Client: A lone phenylalanine stands out in this largely polar site on nicotinamide-nucleotide amidohydrolase PncC. What suits a minibinder here?

The target is: MIPLAQRVADRLTEQQTKIVFAESCTAGLVAATLASIPGISRWLCGSVVTYRESMKRVWLGVDEADLLRFTAVSPPVTEQMAAGVLGKTGDADLAAAITGHLGPDAPPELDGIVFVSIARRRSDGSLEIETSRHQLKTATRTDRQREAVDCLLADLLKRL

My starting binder is: NVPIIVDVTADGVVIKTRLSPGMKYTSIDPEAYVRIYALIDAHVAGADPDDLARGKRSRLRIDLVDGRLTHSTSLSDADAPD

Modelled complex:
Amino acid sequence: MIPLAQRVADRLTEQQTKIVFAESCTAGLVAATLASIPGISRWLCGSVVTYRESMKRVWLGVDEADLLRFTAVSPPVTEQMAAGVLGKTGDADLAAAITGHLGPDAPPELDGIVFVSIARRRSDGSLEIETSRHQLKTATRTDRQREAVDCLLADLLKRL
Amino acid sequence: NVPIIVDVTADGVVIKTRLSPGMKYTSIDPEAYVRIYALIDAHVAGADPDDLARGKRSRLRIDLVDGRLTHSTSLSDADAPD
């Protein structure tokens, strides 16, 4: 089996698609995982790591009212992270953003929940955003962080 | 403006939206967003697991026009065209 990261890189190459990331719980690990693949520099624009809630607002323009109403790990916030990083990266065709509760101190009903948002520019100038919700199945914070990266890469592969 | 489409399948939940050229993501009233995500949560909770196991897609469509929310649901094969 070809690893997910390599499969994503191959599809980016085939489609000549430039991608940018907005990462929270994965803390740059998505970009780091892709960066290990030779030739990726043509397609990987970068990643903005908004680890703290305030950086989502300051760097990516996530609405403060939405952060208060929905909290950081939520579809509206994750969608705004993807749209925000795409809007700041003129050369990118595609953006992916991720938020999640890796634990151990997450609210019980949100423990292990991850949201992935993928934003794409369309030829008519519109922006199309798809957001997926995932329940992480591994237990440790380290395993969950890796699993969260894989959730994002798998979602990308479905869209590429 | 632009509808929000929520699909529940055996593979999970996908929320789809589209912003018209020139529109900023935050053009939607924050109170409307709260109501929208309450509808989404209810739809996801209400999706019949037997339908999903049989390869069905449970779709919620939400339209927001001039501050008025309307919504509808439909059930189709998961690979059905939009």

Consultant: All the structures and binding outcomes we discuss are computed predictions, not measurements. Each variant is compared with the template, the best binder so far.

Client: Do I15->V and L19->F together strengthen or weaken the complex?

Consultant: They weaken it, in the prediction. Both positions lie on the binder's second strand, where I15 touches target P75, L19 touches target L127, and their backbones pair with a target strand. The variant has no reliable placement, so neither substitution can be singled out.

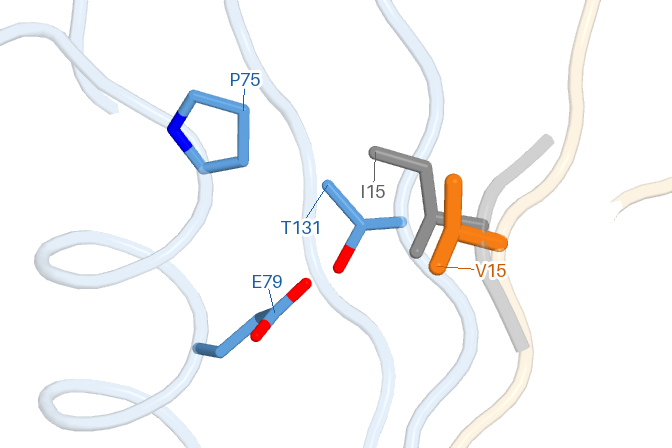
I15->V is shown near target P75, E79 and T131, with the old side chain gray, the new orange and target residues blue. Here and below, any dashes link polar atoms that lie close in one sampled model; some don't hold up in repeat predictions, and the text doesn't count them.

Client: Is binding impaired by D63->H in the binder?

Consultant: Yes, predicted binding is impaired. Neither side chain at this third-strand position steadily touches the target. Contacts shift elsewhere, around target R69, P75 and P76, without clearly explaining the loss.

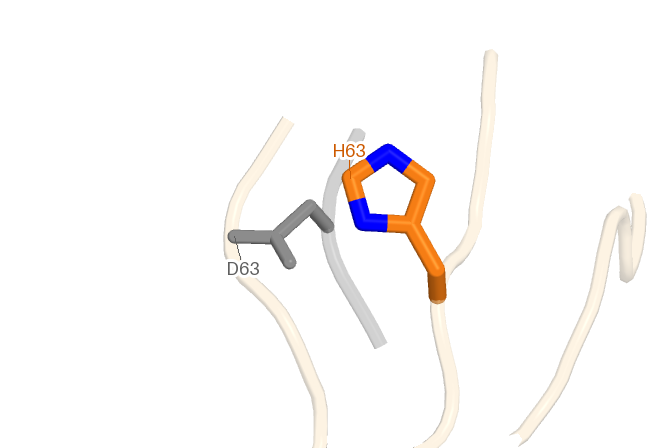
Binder D63->H is shown with no target residue close enough to draw.

Client: Is binding diminished in the I15->Y, P30->E variant?

Consultant: No, it is modelled as undiminished, and the template stays. Y15 keeps the old contacts and adds packing against target T131. On the binder's first helix, E30 forms a salt bridge with target R69, which proline only grazes. Binder Y37 loses its hydrogen bond to target E79, perhaps offsetting those gains.

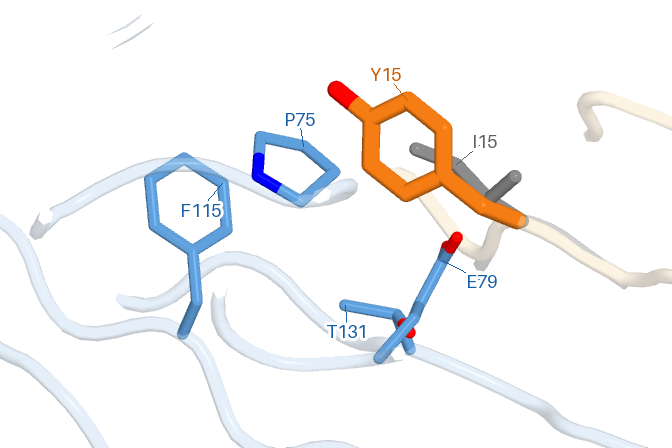
I15->Y is shown with target P75, E79, F115 and T131.

Client: Might you tell me whether V13->R with P21->A makes a weaker binder?

Consultant: Yes, a weaker one is predicted. In the template, V13 makes a backbone hydrogen bond to target R133, and loop residue P21 rests against target G125 and S126. With both ends of the pairing changed, the docking becomes uncertain, leaving the cause unresolved.

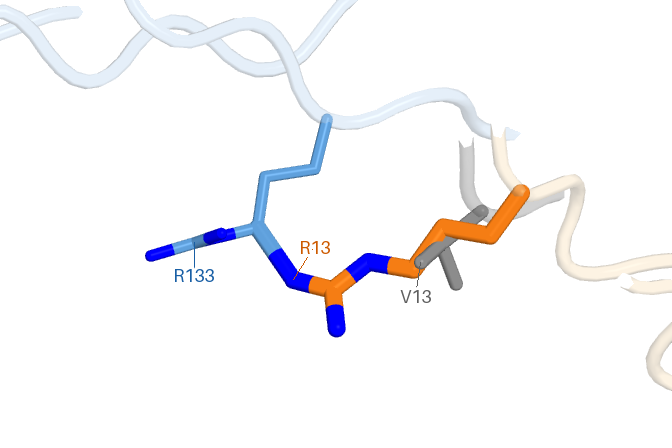
V13->R is shown beside target R133.

Client: Describe how the L19->Q variant binds compared with the template.

Consultant: It is expected to bind more weakly, with no dependable bound arrangement. Glutamine could still offer the backbone hydrogen bond to target L127, so I infer that leucine's nonpolar packing against that residue matters.

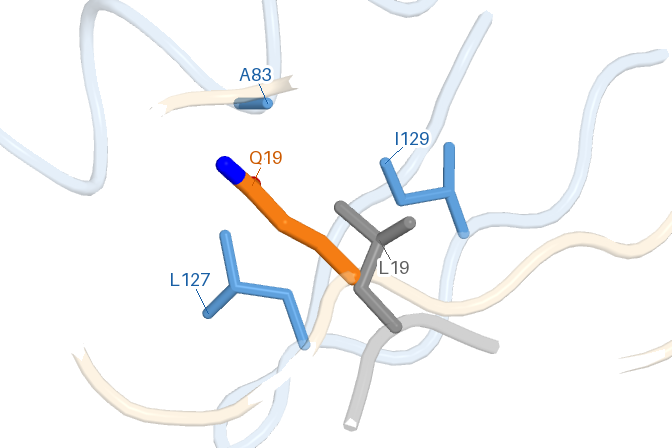
L19->Q is shown with target A83, L127 and I129.

Client: What is the impact of E31->Q on binding strength?

Consultant: Computed strength decreases, and the binder's position becomes unclear. E31, on its first helix, only brushes target R69. Removing the negative charge may cost a longer-range attraction, though such slight contact is thin evidence.

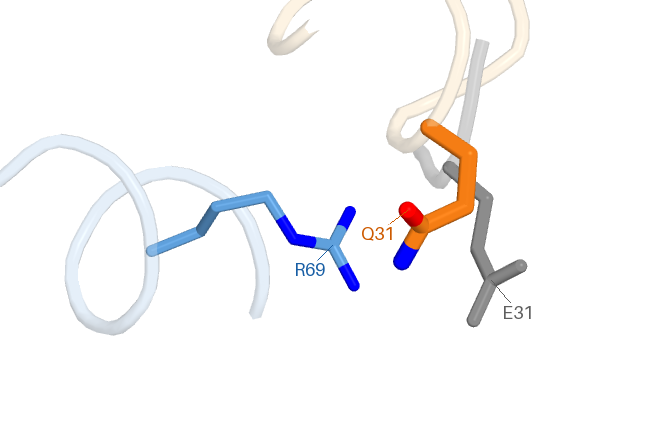
E31->Q is shown beside target R69.

Client: Do V13->L and Y37->Q strengthen or weaken the complex?

Consultant: They weaken the modelled complex. L13 keeps the backbone bond to target R133 and adds packing there. But Y37, on the binder's first helix, lies against target F70, P75 and P76 and hydrogen-bonds to E79, whereas glutamine makes no lasting contact. Losing the ring is the likelier cause, though this pair cannot prove it.

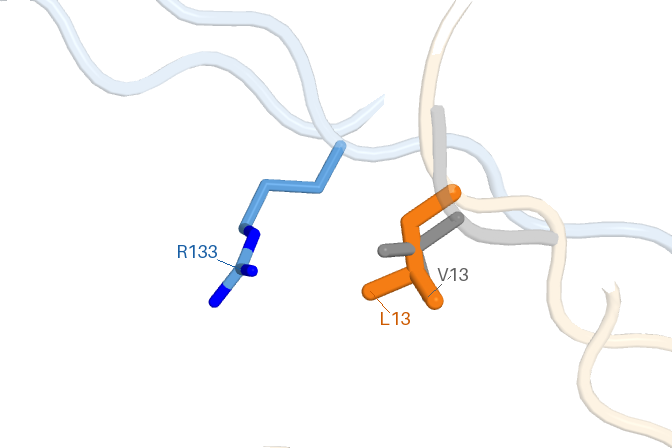
V13->L is shown beside target R133.

Client: Is binding impaired by R18->H with Y25->W?

Consultant: Yes, the prediction is impaired binding. Binder R18 makes a salt bridge with target D124 and a hydrogen bond to S126. Binder loop residue Y25 hydrogen-bonds to target E79 and nestles against Q80 and I129. The variant yields no trustworthy arrangement, so their separate effects are unknown.

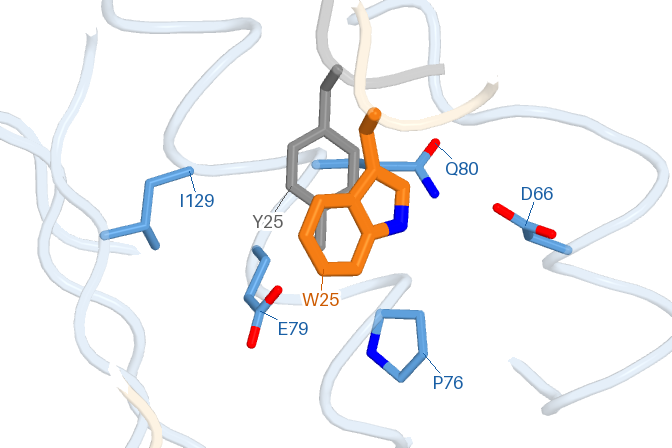
Y25->W is shown with target D66, P76, E79, Q80 and I129.

Client: Is binding diminished in the Y33->R variant?

Consultant: No, predicted binding is greatly enhanced, and this becomes the template. On the binder's first helix, tyrosine leans against target F70, while arginine instead forms salt bridges with target D63 and D66. Its long, positively charged side chain apparently suits that acidic patch much better than the ring suits F70.

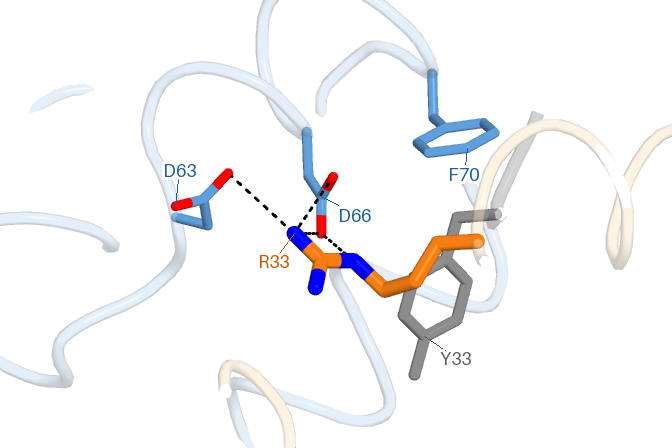
Y33->R is shown with target D63, D66 and F70.

Client: I wonder whether Y25->K makes this a weaker binder.

Consultant: Yes, weaker by prediction. Lysine gains a salt bridge with target D63 and still touches Q80, but gives up tyrosine's hydrogen bond and packing with target E79. Since binder R33 already engages that aspartate, another positive charge may not repay the loss.

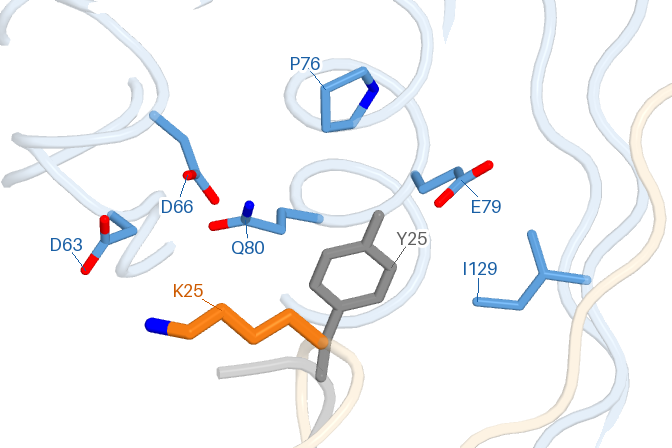
Y25->K is shown with target residues including D63, E79 and Q80.

Client: How does the T17->I, D51->L variant bind compared with the template?

Consultant: It is predicted to bind more tightly, so both substitutions join R33 in the template. Binder position 17 keeps its backbone bond to target I129, while position 51, on the second helix, has no persistent target contact before or after. Binder R18 gains packing against target S126, but the contacts do not reveal which substitution helps.

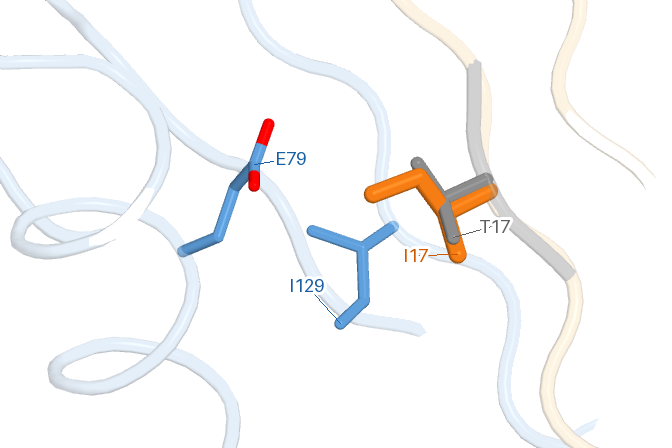
T17->I is shown with target E79 and I129.

Client: Identify the impact of V14->E on binding strength.

Consultant: Computed strength is essentially unaffected, so V14 stays. That strand valine scarcely reaches the target, whereas glutamate hydrogen-bonds to target S132 and forms salt bridges with K158 and R159. The cost of drawing charged groups out of water may cancel the benefit.

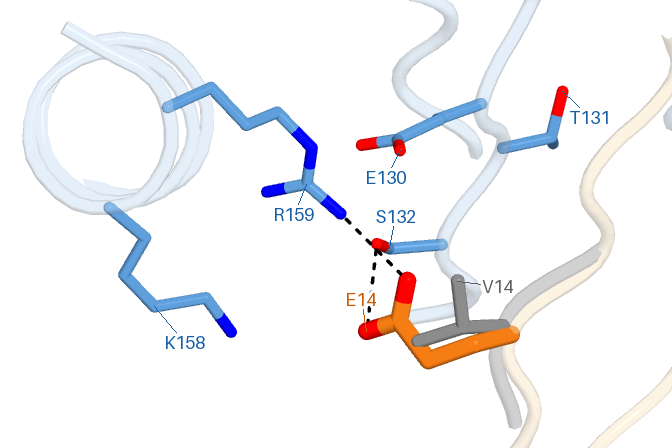
V14->E is shown with target E130, T131, S132, K158 and R159.

Client: Does Y37->R strengthen or weaken the complex?

Consultant: It weakens the predicted complex. Arginine still touches target F70 and P75, but loses P76 and the hydrogen bond to E79. Alongside the earlier glutamine variant, this suggests the patch prefers tyrosine's flat ring and hydroxyl to a flexible polar chain.

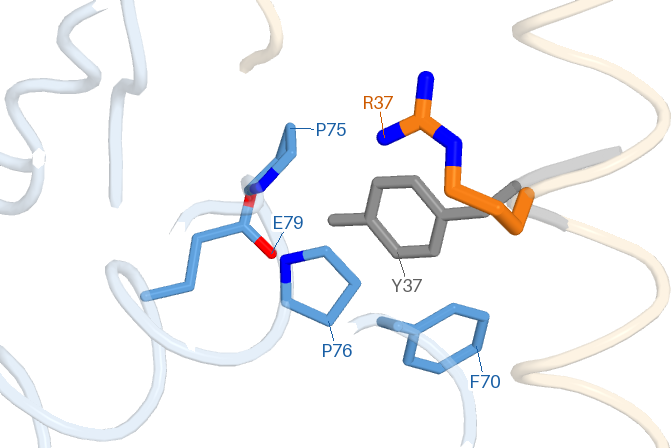
Y37->R is shown with target F70, P75, P76 and E79.

Client: Is binding impaired by L19->I with E31->L?

Consultant: Yes, modelled binding is impaired. I19 retains leucine's backbone bond and packing with target L127. In this template, binder E31 has a salt bridge with target R69, and L31 offers no stable contact in its place. That fits the E31->Q result, although isoleucine's different shape could also contribute.

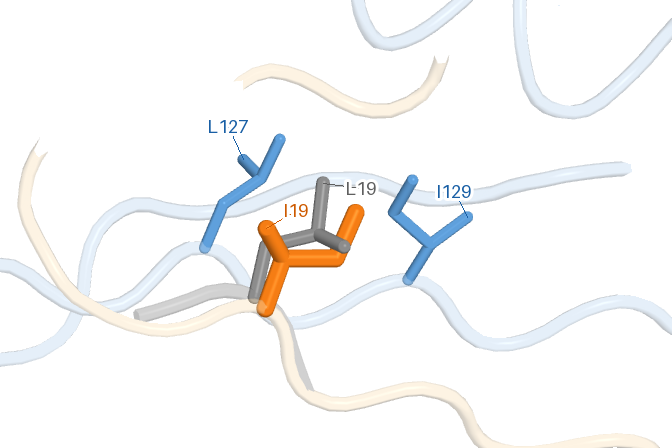
L19->I is shown with target L127 and I129.

Client: Is binding diminished in the R33->Q variant?

Consultant: Yes, sharply diminished in the prediction. Glutamine settles against target F70, as the original tyrosine does, and the salt bridges to target D63 and D66 disappear. Polarity alone seems insufficient here, which points to arginine's charge and reach.

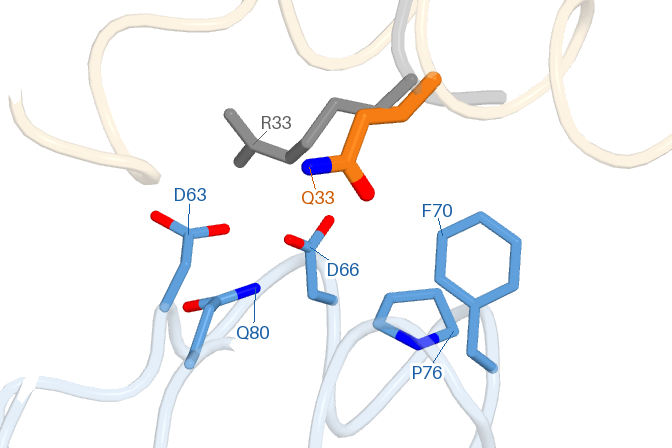
R33->Q is shown with target residues including D63, D66 and F70.

Client: Could you tell me whether I17->W with R33->Y makes a weaker binder?

Consultant: Yes, a far weaker one is expected, with no convincing docked position. Restoring tyrosine removes the charge that pairs with target D63 and D66, which could account for much of the drop. Bulky tryptophan might also disturb the backbone pairing with target I129, but its effect is not isolated.

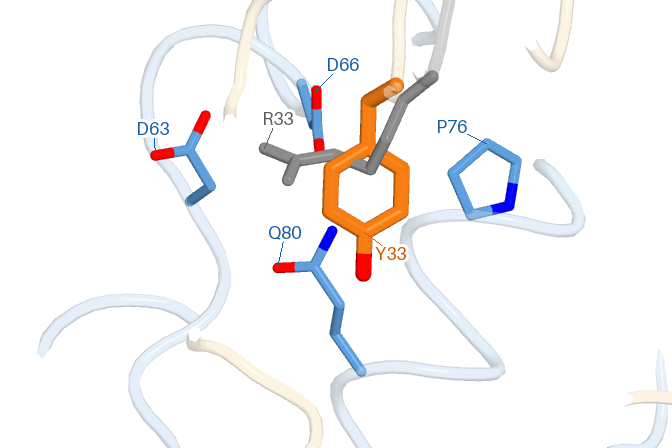
R33->Y is shown with target D63, D66, P76 and Q80.

Client: Describe how the I17->L variant binds relative to the template.

Consultant: It is modelled to bind about as well, so I17 stays. Leucine preserves the backbone bond to target I129 and adds packing against it. This position seems to accept either of these similarly sized nonpolar side chains.

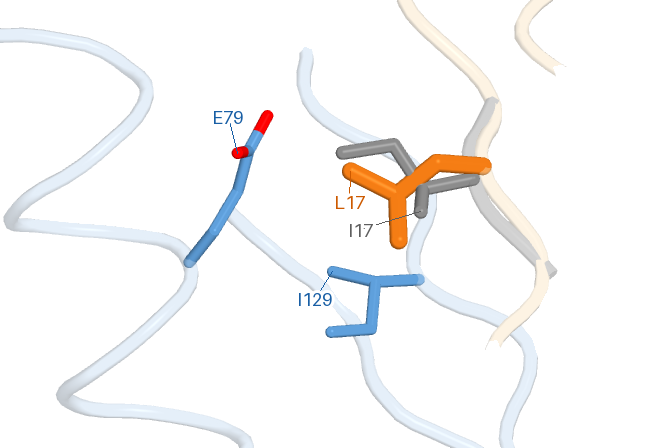
I17->L is shown with target E79 and I129.

Client: What impact do P21->S and G22->L have on binding strength?

Consultant: Predicted strength decreases. In the template's loop, P21 sits against target G125 and S126, and G22 skims G125; neither replacement holds a contact. Binder R18 and S20 gain interactions nearby, but binder Y25 loses target E79 and Q80. Proline's rigidity and glycine's backbone freedom may together shape the loop that positions Y25.

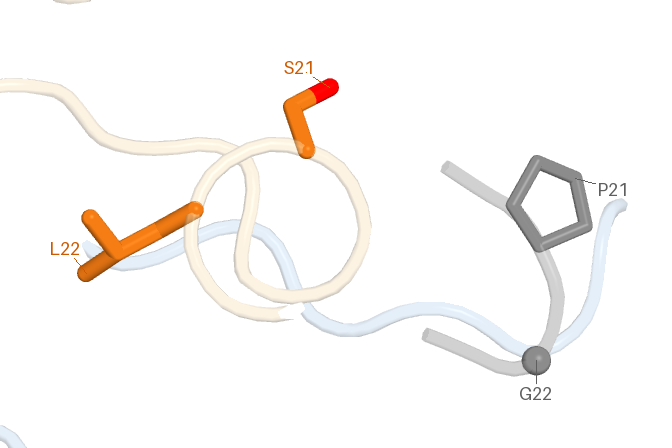
P21->S and G22->L are shown with the old binder overlaid on the new pose and no target residue close enough to draw.

Client: Which design comes out best overall?

Consultant: The one carrying T17->I, Y33->R and D51->L. It is predicted to bind far better than the starting design, with a confidently modelled interface.

Its sequence is: NVPIIVDVTADGVVIKIRLSPGMKYTSIDPEARVRIYALIDAHVAGADPDLLARGKRSRLRIDLVDGRLTHSTSLSDADAPD

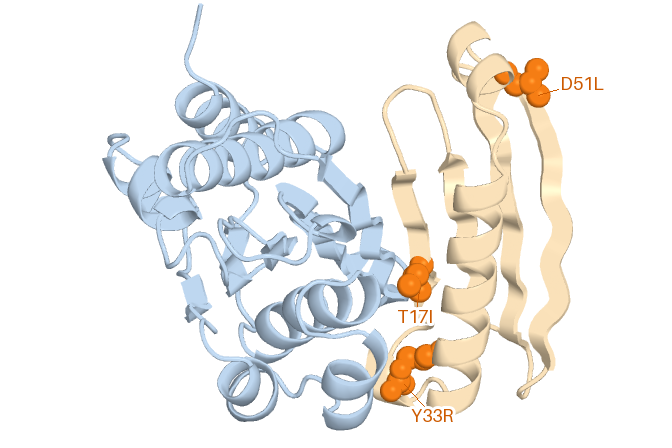
The whole final complex is shown with the target pale blue, the binder pale orange and side chains that differ from the start as orange spheres.

Client: So what does this target want from a binder?

Consultant: The predictions favor a strand whose positions 13, 15, 17 and 19 pair through the backbone with target R133, T131, I129 and L127. Leucine suits position 19, and isoleucine or leucine suits 17. On the binder's first helix, they favor arginine at 33 above all, facing target D63 and D66, along with glutamate at 31 for target R69 and tyrosine at 37 for target F70, P75, P76 and E79. The binder's loop fares best with P21, G22 and Y25 retained.

They argue against uncharged residues at 31 or 33, glutamine at 19, and trading the tyrosines at 25 or 37 for flexible charged chains. Extra salt bridges do not automatically improve predicted binding, so weigh each against the contacts it displaces.